Side-chain edits in a minibinder directed at nuclear transport factor 2

The target was nuclear transport factor 2 from Schistosomatidae, with the sequence: MSNYMLYPENYHELGASFVTQYYHFMQVDRNSVDTFYHPQARMTYEGQEIVGKDKIAEKFRSLPANTIQIVTTSVDVHPCENSILILVRGQLKCDEDPILPFCEMFFLRKFGNCFLISDSMFRLSLHNF

The starting minibinder had the sequence: SSLLTEEEQDERYKKMNKRELIELFIVDFGAWAEARRRGDKKEARRLARALKRIKKAVREAKN

The predicted pose of the binder on its target:
């Protein structure tokens, strides 16, 4: 059986639904969002590589924003064996600051019966001349 | 679980903190994905409702 057949007709829906839920929790309970990450997950945040669920939680707590609002503009999803690769483009607003565009990648791997983030990458989509 | 009414599920959620609720959400999200994969529309719909209720519980939880 092909590895692409784990969720052949559902992978777009699965990825899009995950993104909706992940950003919902990021907006309402940022201090618990590390729960979505595998204990040994790797996150690259604006070029800084962070390994481990506990270190990722520290990064989220360290962000200077009190509130974060997030909307997505596009979500691309590919299946990859028993995993899902997701690319998000969106906009975020921290507190009363100007709205900033961003992109974020998630690699969701299945561990037992749960999907957890094993890898992610986050970048603000700003001009860099 | 299918053994609890939605009202009984809500009472259970009220006893859980936000982290515990998000852990439950992750488990039920995986179950939803599996129900969708096997074409079990009734179970998938039940789990989708449960996921919505857990999200509400997270917003309402004190800690």
């Amino acid at each position: 059986m092909s590895n692409y057949m784990l969720y052949p007709e559902n992978y777009h829906e699965l990825g899009a639904s995950f993104v909706t839920q992940y950003y919902h929790f990021m907006q309402v309970d940022r201090n618990s969002v590390d729960t979505f990450y595998h204990p040994q997950a790797r996150m690259t945040y604006e070029g800084q590589e962070i390994v481990g669920k506990d270190k990722i939680a520290e990064k989220f707590r360290s962000l200077p924003a009190n509130t974060i609002q997030i909307v997505t503009t596009s979500v691309d999803v590919h299946p990859c064996e028993n995993s899902i690769l997701i690319l998000v483009r969106g906009q975020l607003k921290c507190d009363e600051d100007p709205i900033l565009p961003f992109c974020e990648m998630f690699f969701l791997r299945k561990f037992g019966n749960c999907f957890l983030i094993s890898d992610s990458m986050f970048r603000l989509s700003l001009h860099n001349f | 679980s299918s053994l609890l009414t939605e009202e009984e599920q809500d009472e259970r959620y009220k006893k859980m903190n936000k982290r515990e609720l998000i852990e439950l959400f992750i488990v039920d999200f995986g179950a939803w994905a599996e129900a969708r994969r096997r074409g079990d529309k009734k179970e998938a719909r039940r789990l989708a409702r449960a996921l919505k209720r857990i999200k509400k519980a997270v917003r309402e939880a004190k800690n």

Every structure and every effect on binding described here was predicted by computation rather than measured.

The first variant, Val58Trp, was predicted to diminish binding greatly. Val58, on the binder's third helix, had rested against target Phe25, whereas the tryptophan variant could not be placed on the target with confidence. The indole ring was probably too large for a space that suited valine.

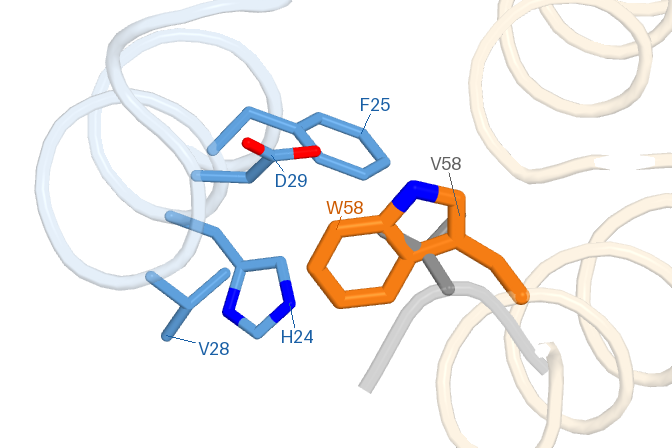
Val58Trp beside target His24, Phe25, Val28 and Asp29, with the old side chain in gray, the new one in orange and target residues in blue. Each close-up shows one of several predicted models, with close polar atoms joined by dashes; the text goes by what most predictions agree on, which may be fewer bonds.

Ile22Leu + Ile26Trp + Arg36Asn, all on the second helix, was predicted to be highly deleterious. Binder Ile22 had lain against target Phe25, Ser32, Thr35 and Phe36, and binder Ile26 against target Thr35, Phe36 and Cys114. Binder Arg36 had made a salt bridge to target Glu13 and a backbone hydrogen bond with target Asn10. No reliable binding mode emerged, and either crowding of the nonpolar contacts or loss of the positive charge could have been responsible.

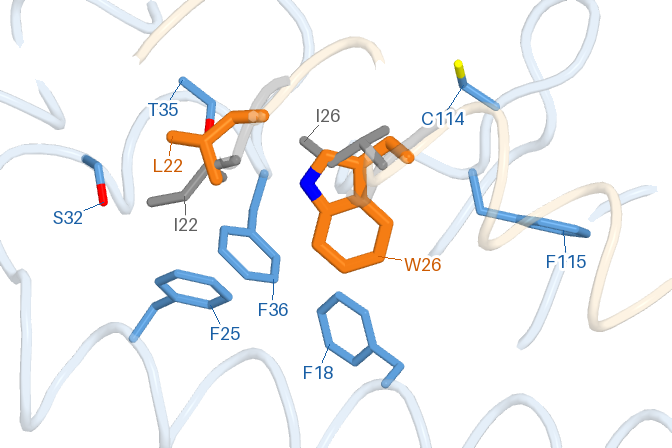
Ile26Trp and Ile22Leu among target Phe25, Ser32, Thr35, Phe36 and Cys114.

For Ile26Met + Lys55Ser, the prediction was a large loss of binding. Lys55, on the binder's third helix, had hydrogen-bonded to target Gln21 while lying along target His24 and Phe25. Serine is probably too short to do both, and methionine replaced a compact, branched side chain with a long, flexible one. The complex became uncertain, and the two effects could not be separated.

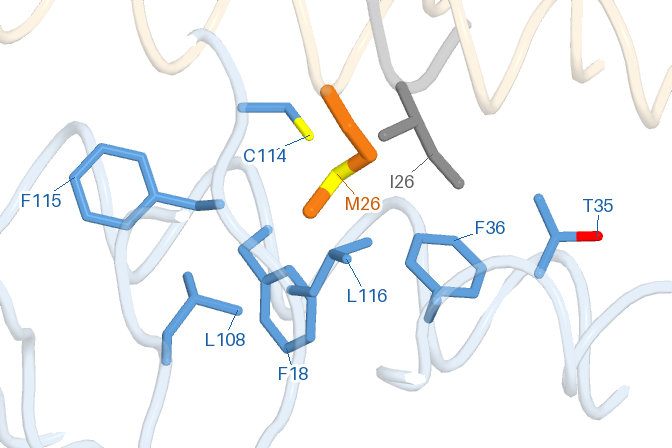
Ile26Met near target Thr35, Phe36, Cys114 and Leu116.

Gly30Leu + Arg37Lys, on the second helix, was predicted to be damaging. Binder Gly30 had only grazed target Asn113, but leucine reached target Lys110, Asn113, Cys114 and Phe115. At binder position 37, a contact with target Tyr7 gave way to one with Pro8. The added contacts brought no net benefit, perhaps because the leucine crowded the helix against the target, although the lysine may also have contributed.

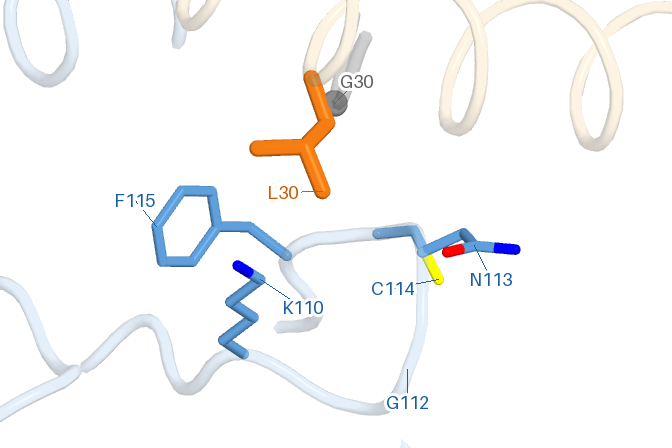
Gly30Leu facing target Lys110, Asn113, Cys114 and Phe115.

Glu8Gln was predicted to boost binding. Neither glutamate nor glutamine at this position on the binder's first helix made lasting contact with the target, so the contacts did not explain the gain. The edit, which removed a negative charge, was carried forward into the parent sequence.

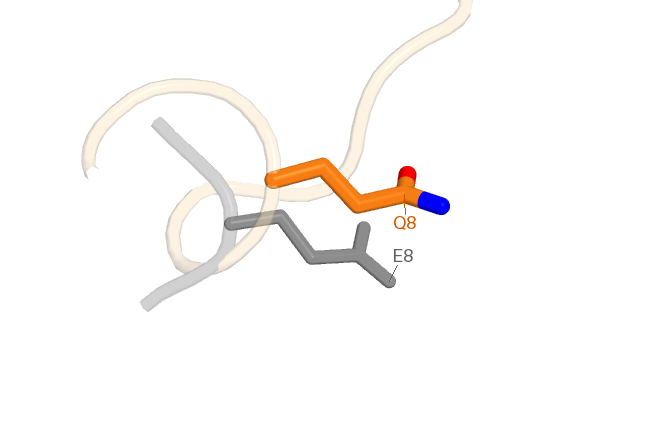
Glu8Gln, with no target residue close enough to be drawn.

Lys55Phe was predicted to be severely damaging. In the parent sequence, binder Lys55 hydrogen-bonded to target Gln21 and lay against target His24 and Phe25; with phenylalanine, no dependable complex was obtained. A rigid ring cannot replace the lysine's amino group, which suggested that this site needed a slender chain with a polar tip despite its aromatic neighbors.

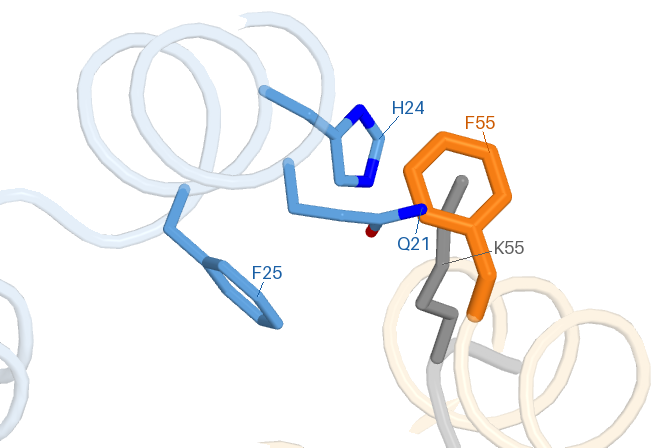
Lys55Phe beside target Gln21, His24 and Phe25.

A steep decline in binding was predicted for Glu23Tyr, on the second helix. Tyrosine touched target Thr35 as glutamate had, and new contacts appeared between binder Ala33 and target Leu14 and between binder Arg37 and target Tyr7. These changes did not account for the result. One possibility was that the carboxylate helped to stabilize the binder's own helix, where Arg19 lay one turn away.

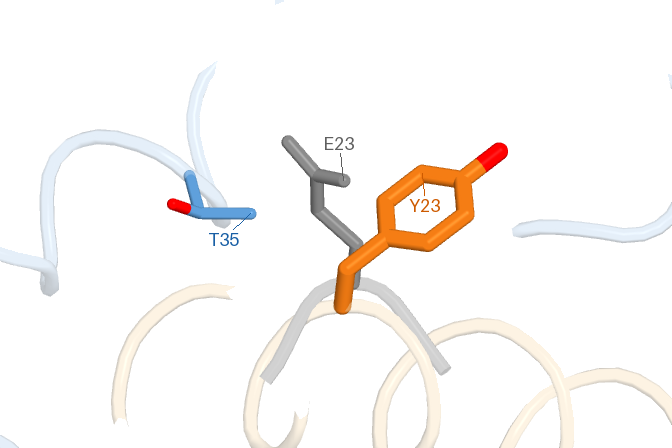
Glu23Tyr next to target Thr35.

Phe25Asp, on the binder's second helix, was predicted to diminish binding. The binder's phenylalanine had leaned on target Gln21 and on the target's own Phe25. Aspartate still touched that ring and formed a hydrogen bond to Gln21. Binder Ile26, Phe29 and Trp32 gained contacts with target Leu116, Phe115 and Leu14, respectively, while binder Glu23 lost target Thr35. The new interactions presumably did not repay the cost of exchanging an aromatic surface for a partly buried charge.

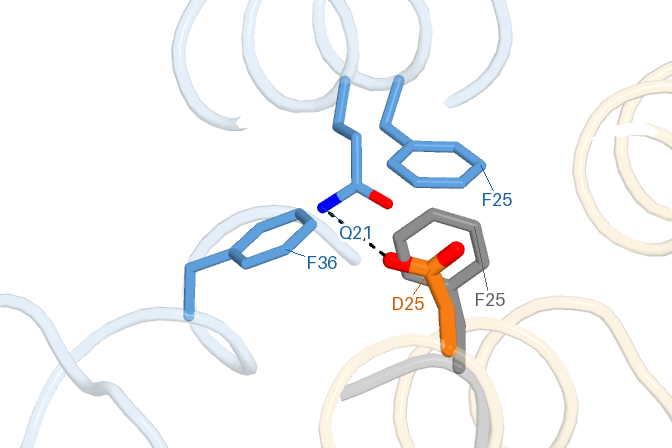
Phe25Asp with target Gln21, Phe25 and Phe36.

Phe25Val + Ile26Trp was predicted to be strongly deleterious, and its position on the target was uncertain. The pair removed the binder ring that had met target Gln21 and Phe25 and put a larger one where isoleucine had fitted against target Thr35, Phe36 and Cys114. Adjacent helical residues point in different directions, so bulk added at one was unlikely to replace bulk lost at the other.

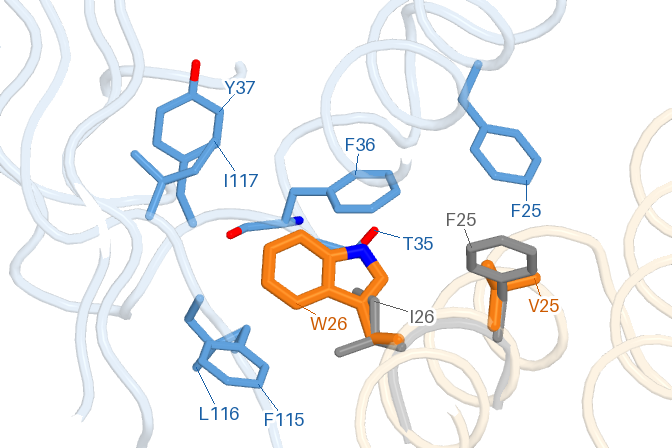
Ile26Trp and Phe25Val, laid onto the parent sequence's pose, near target Phe25, Thr35, Phe36 and Phe115.

With Ile26Thr + Arg36His + Arg37Ser, predicted binding fell sharply. The more polar threonine kept target Phe36 but lost Thr35 and Cys114. Histidine hydrogen-bonded to target Asn10 but did not reproduce the arginine's salt bridge to target Glu13, and serine settled against target Pro8, which binder Arg37 had only brushed. Binder Ala33 gained target Phe115, while binder Trp32 lost target Glu13. Thinner nonpolar packing and the missing salt bridge were both plausible causes.

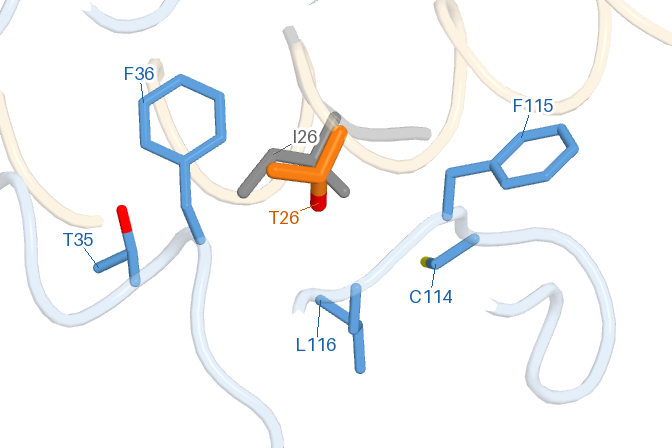
Ile26Thr near target Thr35, Phe36 and Cys114.

Ile22Val + Arg37Asp was predicted to be advantageous. Valine, one carbon smaller than isoleucine, retained target Phe25, Ser32 and Phe36 but gave up Thr35. Where arginine had only skimmed target Leu6 and Pro8, aspartate lay against Pro8 and hydrogen-bonded to the backbone of target Glu9, despite the like charge of that residue. Binder Arg36 also regained its backbone hydrogen bond with target Asn10, and binder Val58 reached target Asp29. The helix may have been better anchored to this target loop, though neither edit was tested alone. Both entered the parent sequence.

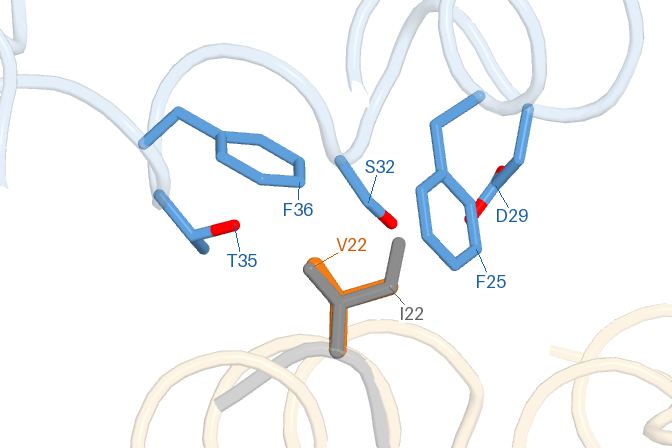
Ile22Val among target Phe25, Ser32, Thr35 and Phe36.

Arg19Leu + Phe25Ile + Lys55His was predicted to diminish binding drastically. Arg19, on the binder's second helix, had formed a salt bridge with target Asp34, a hydrogen bond to the backbone of target Asn31 and a contact with target Thr35. Leucine can make neither polar interaction. The other edits altered both binder side chains that met target Gln21 and Phe25, and no trustworthy complex remained from which to apportion the loss.

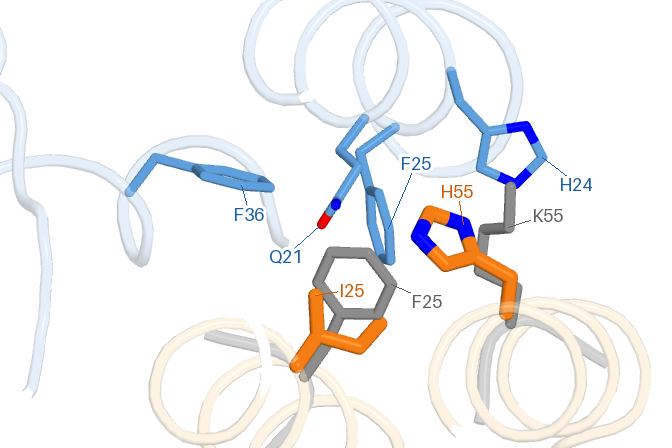
Lys55His and Phe25Ile beside target Gln21, His24, Phe25 and Phe36.

The pair Arg19Glu + Phe29Leu was predicted to be very damaging, and left the binding mode unresolved. Glutamate put a negative charge where arginine had paired with target Asp34, probably turning attraction into repulsion. Phe29, on the binder's second helix, had spanned target Leu14, Ser17, Phe18 and Gln21, a broad surface that leucine would be expected to cover less fully.

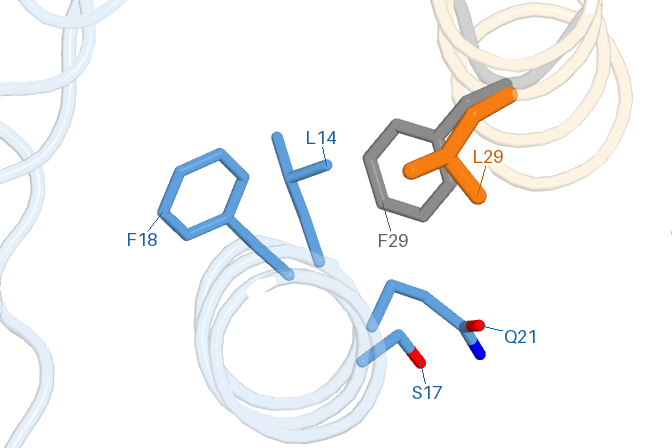
Phe29Leu, laid onto the parent sequence's pose, against target Leu14, Ser17, Phe18 and Gln21.

Arg19Gln + Phe29Ile + Arg36His was predicted to be markedly deleterious. The edits removed the binder arginines that had paired with target Asp34 and Glu13, along with the ring that lay between them against target Leu14 and Phe18. Glutamine and histidine can form hydrogen bonds, but are shorter than arginine and largely uncharged. No convincing complex was found, and no single edit could be blamed.

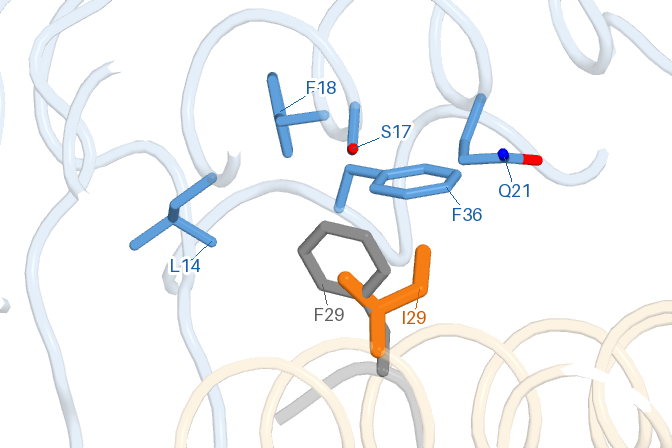
Phe29Ile, laid onto the parent sequence's pose, near target Leu14, Ser17, Phe18 and Gln21.

Ile26Pro + Ala33Leu was predicted to reduce binding severely. Proline lacks the backbone NH that a helix needs, and probably distorted the second helix where it had met target Thr35, Phe36 and Cys114. Binder Ala33 already touched target Phe115, so there may have been little room for leucine. Without a reliable complex, both explanations remained tentative.

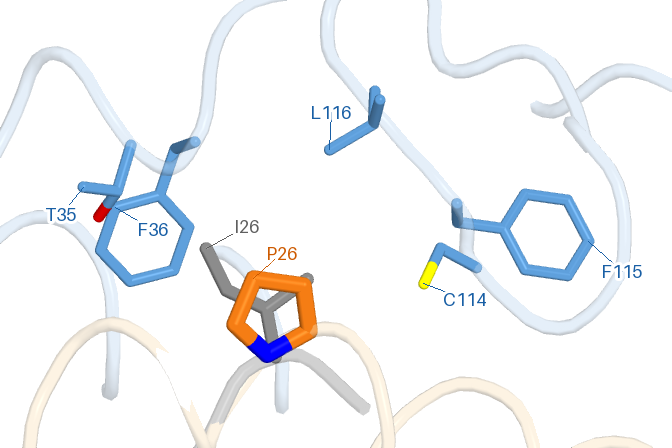
Ile26Pro near target Thr35, Phe36, Cys114 and Phe115.

For Ile26Gly + Val27Ile + Phe29Leu, the predicted effect was strongly damaging, and the binder's placement was again doubtful. Glycine removed the side chain that had contacted target Thr35, Phe36 and Cys114, while leucine offered less surface to target Leu14 and Phe18. The extra carbon at binder position 27, where valine had touched target Cys114, was unlikely to compensate.

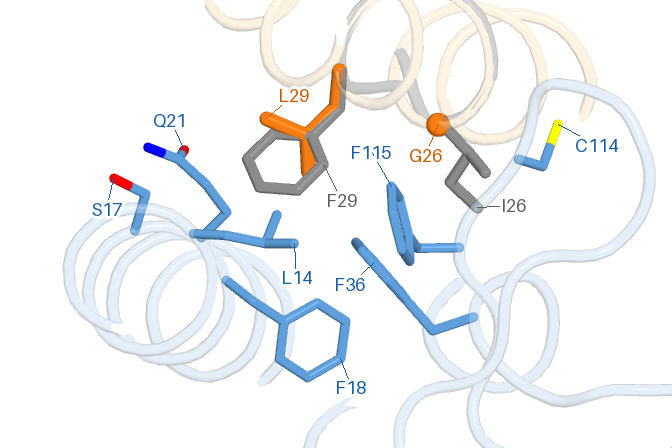
Ile26Gly and Phe29Leu, laid onto the parent sequence's pose, with target Leu14, Phe18, Phe36 and Cys114.

Thr5Ser + Ile26Val + Arg59Leu was predicted to be beneficial. Valine kept the isoleucine's contacts with target Thr35, Phe36 and Cys114, presumably because it too is branched and nonpolar. On the third helix, Arg59 had scarcely reached target His24, whereas leucine made a hydrophobic contact with target Val28. Target Phe36 gained binder Phe25 as a partner and lost binder Val22. Binder position 5, in a loop, had no persistent target contact before or after. The leucine was a plausible but unproven source of the gain, and all three edits joined the parent sequence.

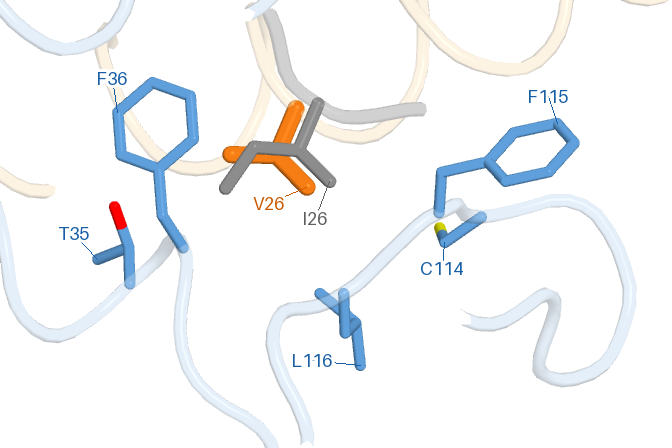
Ile26Val against target Thr35, Phe36 and Cys114.

Leu3Gly + Arg38Ala was predicted to be neutral. Neither position, one in the binder's N-terminal loop and the other on its second helix, engaged the target steadily before or after editing, which was consistent with the lack of effect. The parent sequence was retained.

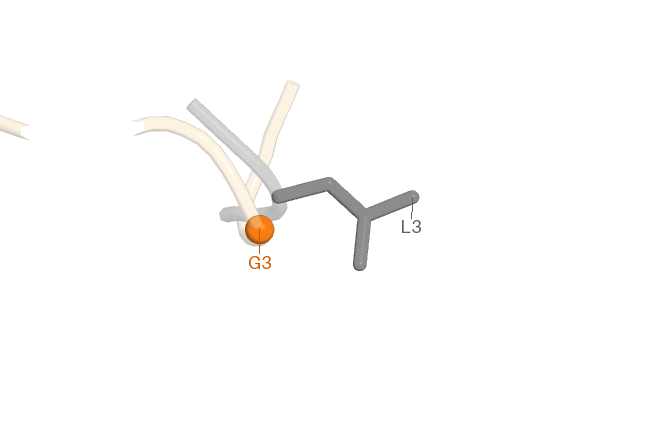
Leu3Gly, with no target residue near enough to be shown.

The best design overall therefore carried Thr5Ser + Glu8Gln + Ile22Val + Ile26Val + Arg37Asp + Arg59Leu. It had a confidently modelled interface and was predicted to bind far better than the starting minibinder. Its sequence was: SSLLSEEQQDERYKKMNKRELVELFVVDFGAWAEARDRGDKKEARRLARALKRIKKAVLEAKN

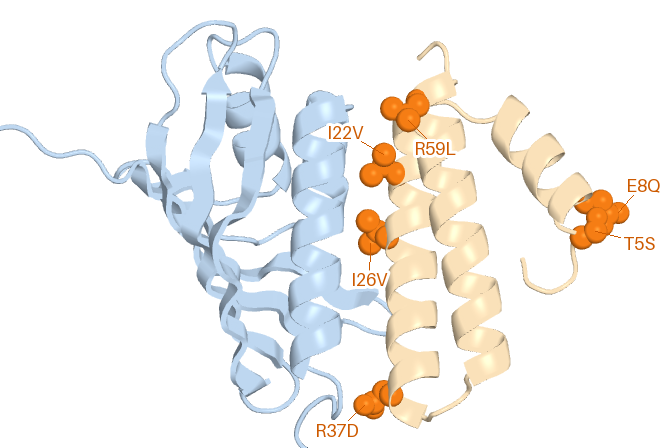
The final complex, with the target in pale blue, the binder in pale orange and the side chains that differ from the start as orange spheres.

Taken together, the predictions favored a closely fitted nonpolar face on the binder's second helix. Compact, branched side chains suited binder position 22, against target Phe25, Ser32 and Thr35, and position 26, against target Thr35, Phe36 and Cys114. Aromatic rings were favored at binder position 25, against target Gln21, Phe25 and Phe36, and position 29, against target Leu14, Ser17, Phe18 and Gln21. Polar contacts flanked this face: binder Arg19 paired with target Asp34, binder Arg36 with target Glu13 and binder Glu34 with target Lys110, while binder Asp37 reached the backbone of target Glu9. On the third helix, the predictions favored lysine at 55 for target Gln21, a small nonpolar residue at 58 for target Phe25 and leucine at 59 for target Val28.

Single edits argued against aromatic replacements at binder positions 23, 55 and 58, and against aspartate at 25. Evidence from combined edits, which was less certain, disfavored losing Arg19, Arg36 or Phe29, enlarging positions 30 or 33, and placing a bulky, long, polar or helix-breaking residue at 26. Additional contacts alone did not ensure better predicted binding to this target.